Engineer: The target is translation machinery-associated protein 16 from Agaricomycetes, possibly just one domain of it. Its sequence: MAPASTSKAAAATKKVKKEKLFHPASRKAGQLARHALRKGKLVDLYGFFYHAVPEEGVLTLEELHHIISDVWLTRFDEELEAERSARRKGRPKSAKEMKLEELKLREAEIYRTGMEVIDLTHPPTVELFRRWDQKEVAFIQLLRFIRIFSTDPQLALVSRPGKHLSITVPPPVPDDAMDLAEENEIKFA

The starting design is a 67-residue minibinder: QGDVNMSSRDLKQLLAWLMRLMRRAAGGDGASNRRILRILKRIIKRFQRALRKQRLRRRRRRRRKDD

Co-folded model of the target and the binder:
């Protein structure tokens, strides 16, 4: 018998906080979806790369791109295909299918326009990253980051040069700081 | 708290995916596939080690239950 809903078209005045399938680009819905994706992406991406770095040395930029494009970005391809294959022709996409498609489109757009990643080609950063406790996000924010692009694989722009002391090359000791530096070094472990 | 540890379920899922990618690369073209295989082999080894560490950590927590 007829299902209850002809209300697929109801975009009820834009005051409804529920995400409407017809209006996913609303500013509020976009902010909420972006926040949820960023938080989940941040956790999964850092964890993925933590286990993906080599035990010694660094990645080349080419290797970093291969890991992103061939491994990370394809992680839901099988699940998406299963959703597509299970759907009868003429039926609307499942919520899961739409969510995975939206995620893939968003990740591809970020990669095309400039994906900010930990600079896994930078030896001091990789050494620090290996020592990360996998919990404290503030530690990650001290590392060097680059922005890389799927459309220009040889380009890497430094987006954060890195604040950790092991990354910052100590400047030559200024004349007026020499005596104080000895006492400060005792204080640092 | 900003906990970024991957769960054991997430690690198992990605490991299965990595193994599948490795089989595809093994059936493919020569030189660039050899590089991808080398990368994948290292990543898979790291994920297997991470799963082993999580299994040992879980076993130690069970042992500390006195009851």
């Amino acid at each position: 018998m007829a299902p209850a809903s002809t209300s697929k078209a109801a975009a009820a005045t834009k005051k409804v906080k529920k995400e409407k399938l017809f209006h996913p680009a609303s500013r509020k819905a976009g902010q909420l979806a972006r926040h949820a994706l960023r938080k989940g992406k941040l956790v999964d991406l850092y964890g993925f790369f933590y286990h993906a770095v080599p035990e010694e040395g660094v990645l080349t930029l080419e290797e970093l791109h291969h890991i992103i494009s061939d491994v990370w970005l394809t992680r839901f391809d099988e699940e998406l295909e299963a959703e597509r294959s299970a759907r009868r022709k003429g039926r609307p996409k499942s919520a899961k299918e739409m969510k995975l498609e939206e995620l893939k489109l968003r990740e591809a757009e970020i990669y095309r326009t400039g994906m900010e990643v930990i600079d896994l080609t930078h030896p001091p950063t990789v050494e620090l990253f290996r020592r990360w406790d996998q919990k404290e996000v503030a530690f990650i924010q001290l590392l060097r980051f680059i922005r890389i692009f799927s459309t220009d694989p040889q380009l890497a722009l430094v987006s954060r040069p890195g604040k950790h002391l092991s990354i910052t090359v100590p400047p030559p000791v200024p004349d007026d700081a020499m005596d104080l530096a000895e006492e400060n070094e005792i204080k640092f472990a | 708290q900003g906990d970024v540890n991957m769960s054991s379920r997430d690690l198992k899922q990605l490991l299965a995916w990595l193994m599948r990618l490795m089989r595809r690369a093994a059936g493919g073209d020569g030189a660039s596939n050899r590089r991808i295989l080398r990368i994948l082999k290292r990543i898979i080894k790291r994920f297997q080690r991470a799963l082993r560490k999580q299994r040992l950590r879980r076993r130690r927590r069970r042992r500390r239950k006195d009851d």

Where does it sit?

Analyst: Its two helices lie against a mostly helical surface, spanning roughly target V43 to E79, and its N-terminal loop reaches target Q134. Every structure and outcome here is a computational prediction, with no assay behind it.

Engineer: Each candidate edits the parent, meaning the best design so far. Does M6H/D10E hurt binding?

Analyst: Yes, it's predicted to. In the parent, M6 rests on target G47, and D10 sits near the like-charged target D44. Glutamate keeps that negative charge, while histidine replaces a flexible, greasy chain. The candidate has no reliable pose, so neither edit can be singled out. The parent stays.

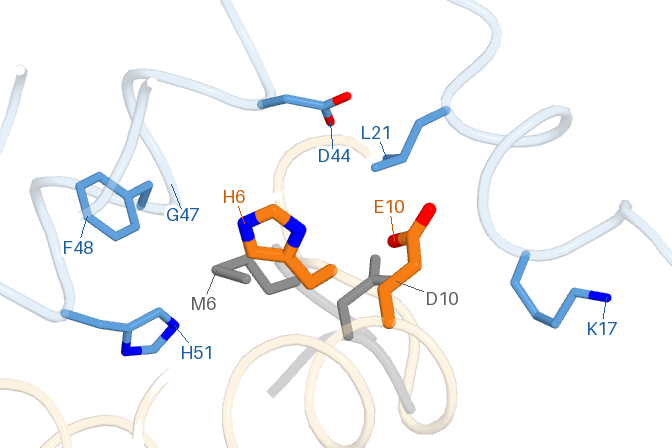
M6H/D10E near target D44, G47, F48 and H51, with old side chains gray, new ones orange and target residues blue. Here and below, any dashes link polar atoms that lie close in one sampled model; some don't hold up in repeat predictions, and the text doesn't count them.

Engineer: How would you characterise the impact of Q13R on the bound state?

Analyst: It's predicted to be stabilised. Q13, in the binder's first helix, has no lasting contact. Arginine lies against target F76 and forms a salt bridge with target E79, so its length and charge probably both help. Binder L18 also gains contact with target V71. This becomes the parent.

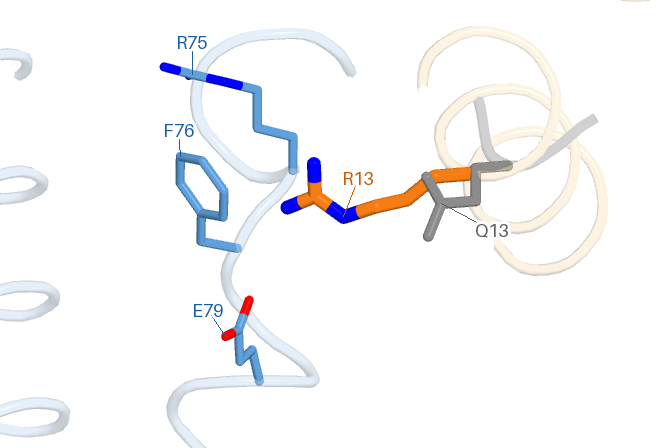
Q13R beside target R75, F76 and E79.

Engineer: What's R42T likely to do to binding?

Analyst: Likely diminish it greatly. R42, in the second helix, leans on target P54 and pairs with target E63. Threonine has neither the reach nor the charge, which may be why no dependable pose emerges. R42 stays.

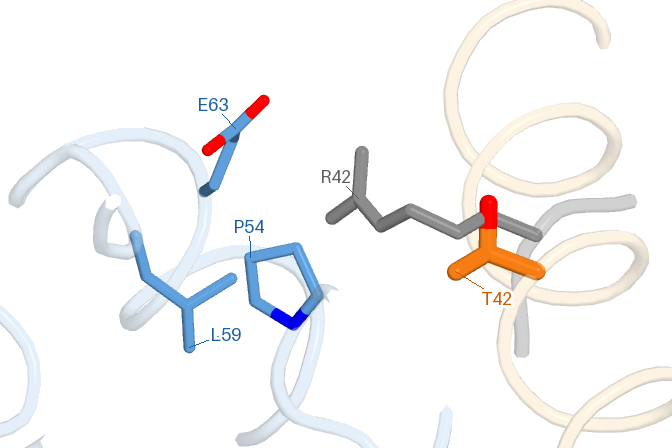
R42T near target P54, L59 and E63.

Engineer: Weaker or stronger: the binder with I39E?

Analyst: Much weaker, by prediction. I39, also in the second helix, packs against target E63 and I67. Glutamate would put a negative charge beside an acid and a hydrophobic side chain, a plausible mismatch, though the pose is too uncertain to confirm it. The edit is dropped.

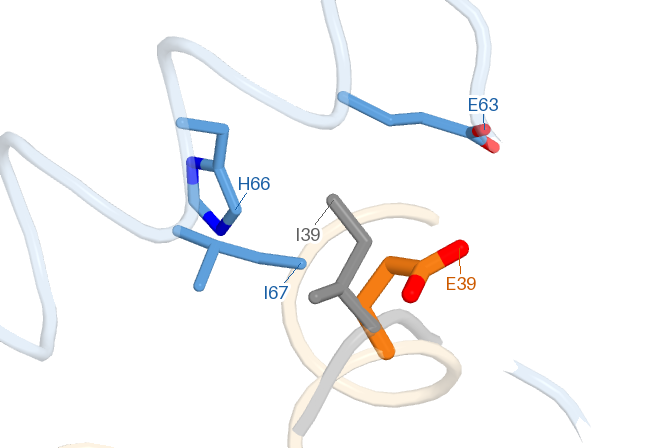
I39E facing target E63, H66 and I67.

Engineer: Does I43M hurt binding?

Analyst: No, it's predicted to help. One helical turn along, I43 touches target A52 and I67. Methionine keeps both and reaches target F48, suggesting that a longer, flexible chain fills this hydrophobic patch better. Binder W17 also gains a hydrogen bond to target V71's backbone. I43M joins the parent.

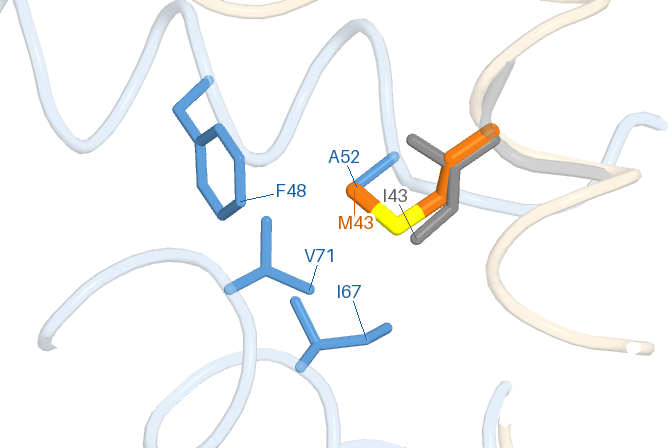
I43M among target F48, A52, I67 and V71.

Engineer: How does R42N/F47N affect the bound state?

Analyst: It's destabilised in the prediction. N42 hydrogen-bonds to target V53's backbone but gives up arginine's contacts with target P54 and E63. Further along that helix, F47 packs against target F48 and H51, whereas N47 only grazes H51. Binder L18 and M43 lose contacts too. Either edit could be responsible, and neither is kept.

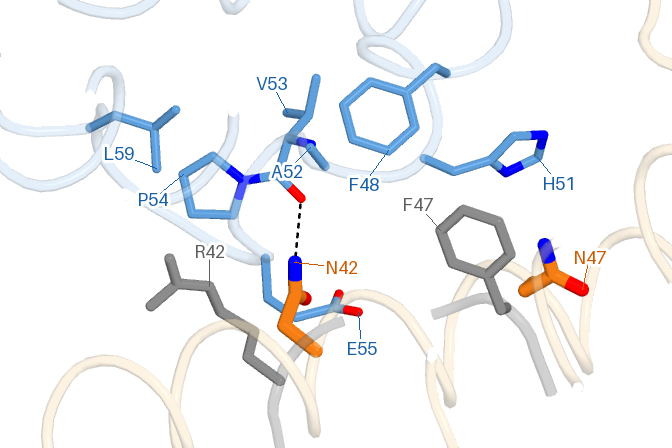
R42N/F47N near target F48, H51, P54 and E55.

Engineer: What's L21Y likely to do?

Analyst: Likely diminish binding. L21, in the first helix, rests on target V71. Tyrosine instead meets target D70 and hydrogen-bonds to it and target H66, while binder I39 loses its packing on target E63 and I67. The new bonds apparently don't repay that rearrangement. Leucine stays.

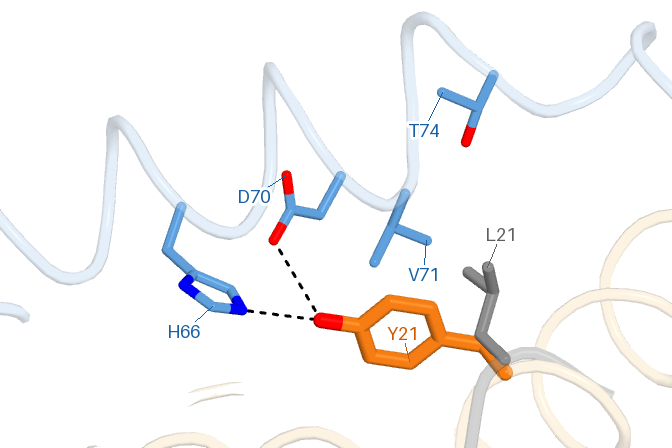
L21Y near target H66, D70, V71 and T74.

Engineer: Weaker or stronger with M6T/L21W?

Analyst: Predicted to be far weaker. The parent's M6 covers target G47 and F48, but threonine merely brushes target V43 and D44. Tryptophan, like tyrosine, trades target V71 for D70, here bonding to its backbone. Binder R49 also loses its salt bridge to target E55. Lost hydrophobic packing at both edited positions may contribute. The parent stands.

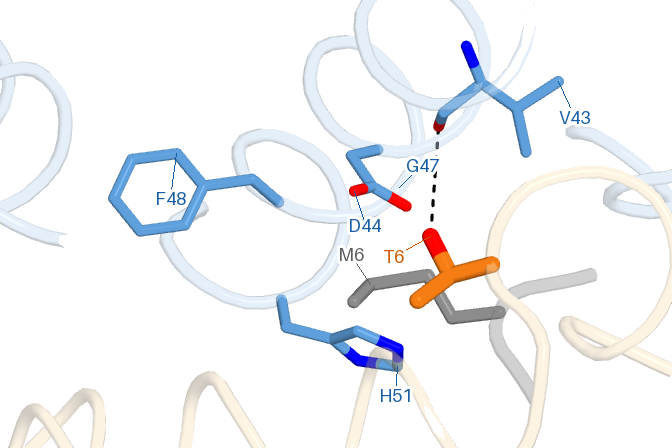
M6T near target V43, D44, G47 and F48.

Engineer: Does K65G hurt binding?

Analyst: No, predicted binding is essentially unchanged. This position in the binder's C-terminal tail makes no steady contact with either residue. The edit isn't carried forward.

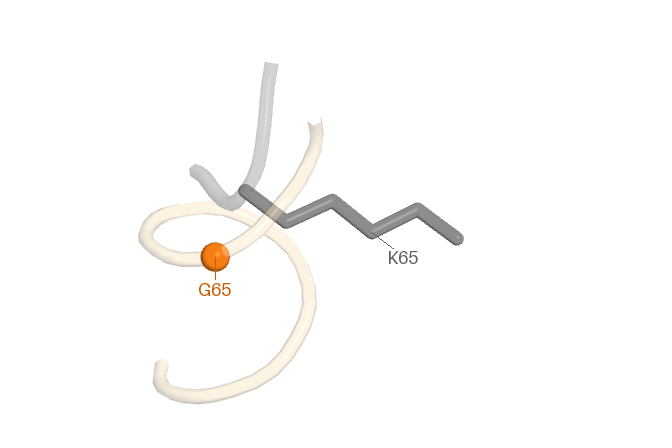
K65G, with no target residue close enough to draw.

Engineer: How would you characterise the bound state with D10T/W17Q?

Analyst: Stabilised, the prediction says. Both sit in the first helix. Threonine replaces the like-charge pairing with target D44 by a hydrogen bond and packing, and binder M6 and S7 now engage D44 too. Glutamine keeps tryptophan's hydrogen bond to target T74, shifts the backbone bond from target V71 to D70, and gives up packing on target R75 and E78. Binder R20 also loses its salt bridge to target E78. Relieved repulsion is a plausible cause, but neither edit is tested alone. Both enter the parent.

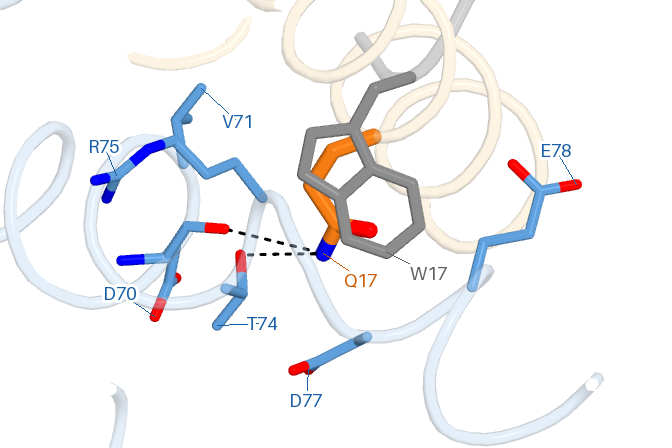
W17Q beside target D70, T74, R75 and E78.

Engineer: What's R52V likely to do to binding?

Analyst: Likely nothing. Neither arginine nor valine holds a target contact from this part of the second helix. The parent keeps R52.

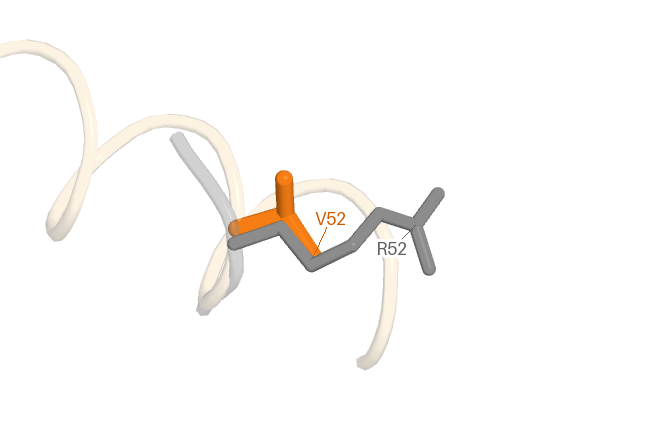
R52V, with no target residue within drawing range.

Engineer: Weaker or stronger: L18F?

Analyst: Weaker, as modelled. Both side chains pack on target V71 from the first helix, and binder D3 even gains a salt bridge to target K135. The contacts don't explain the loss, though the rigid ring may fit less well. L18 stays.

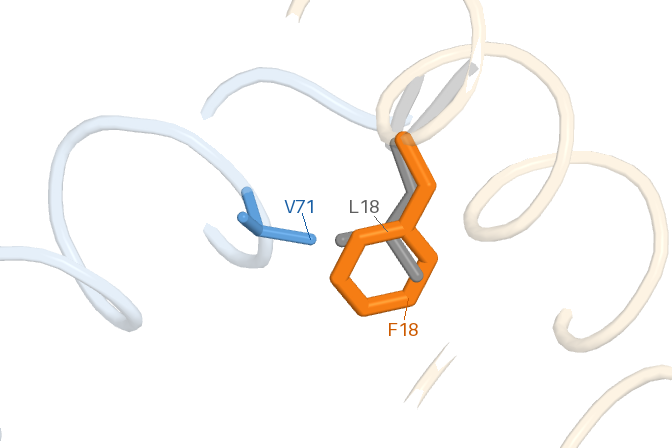
L18F beside target V71.

Engineer: Does R9K hurt binding?

Analyst: No, the prediction hardly moves. This first-helix position keeps its positive charge and has no steady target partner either way. The parent is unchanged.

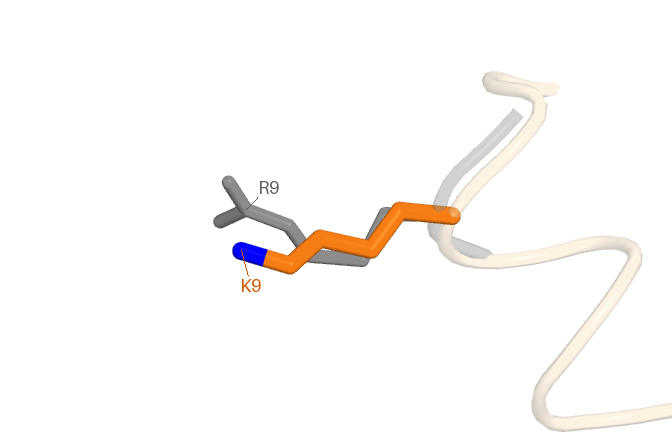
R9K, with no target residue near enough to show.

Engineer: What is the impact of V4D on the bound state?

Analyst: Its predicted stability is about the same. Binder V4 nestles against target W132 and Q134 through V137, with a backbone hydrogen bond to Q134. Aspartate abandons all that for a hydrogen bond to target H51. Perhaps the binder's loop has more than one acceptable resting place. The parent keeps valine.

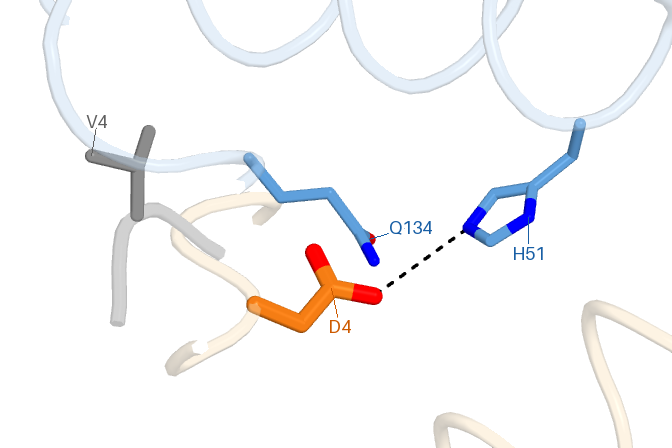
V4D near target H51 and Q134, with the old binder laid onto the new pose.

Engineer: What's D3S/L18R likely to do?

Analyst: Likely diminish binding sharply. In the binder's loop, D3 only skims target Q134 and K135, while serine packs on K135. R18 loses leucine's contact with target V71 and finds no steady replacement, and binder M6 leaves target D44 and G47. A charge at a hydrophobic position is the natural suspect, but the pairing leaves that unproven. Neither edit is kept.

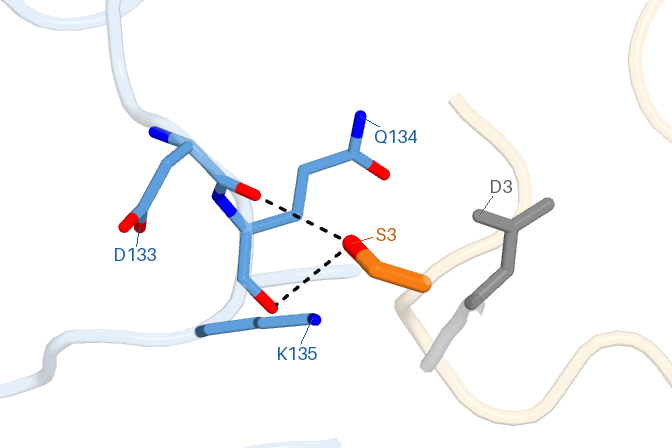
D3S near target D133, Q134 and K135, with the old binder overlaid on the new pose.

Engineer: Which design comes out best?

Analyst: The one carrying D10T/Q13R/W17Q/I43M, predicted to bind far better than the start, with a confidently modelled interface: QGDVNMSSRTLKRLLAQLMRLMRRAAGGDGASNRRILRILKRMIKRFQRALRKQRLRRRRRRRRKDD

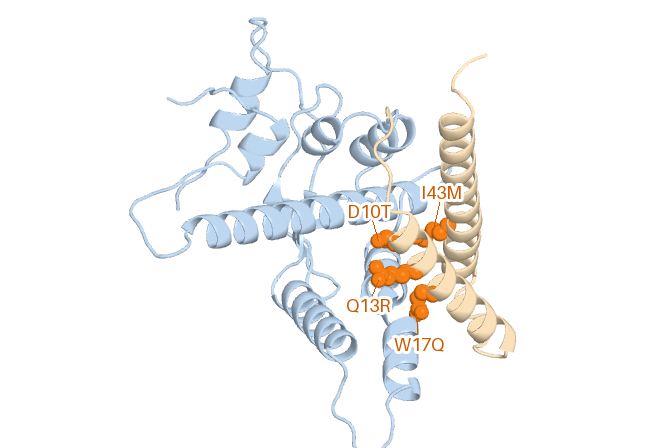
The final complex, target pale blue and binder pale orange, with side chains that differ from the start as orange spheres.

Engineer: So what does this target want from a binder?

Analyst: The predictions favor hydrophobic side chains along target F48, A52 and V71, supplied by binder M6, L14, L18 and M43, with I39 and F47 packing nearby. They favor arginine at binder 13, reaching target E79, and at binder 42, beside target P54. As a pair, neutral polar T10 and Q17 suit target D44 and T74.

They disfavor aromatic rings at binder 18 and 21, an acid at 39 and short polar residues at 42. With less certainty, since those edits come in pairs, they also disfavor an acid at 10, a charge at 18 and polar replacements at 6 or 47. Binder positions 4, 9, 52 and 65 tolerate the edits tried, without predicted gain.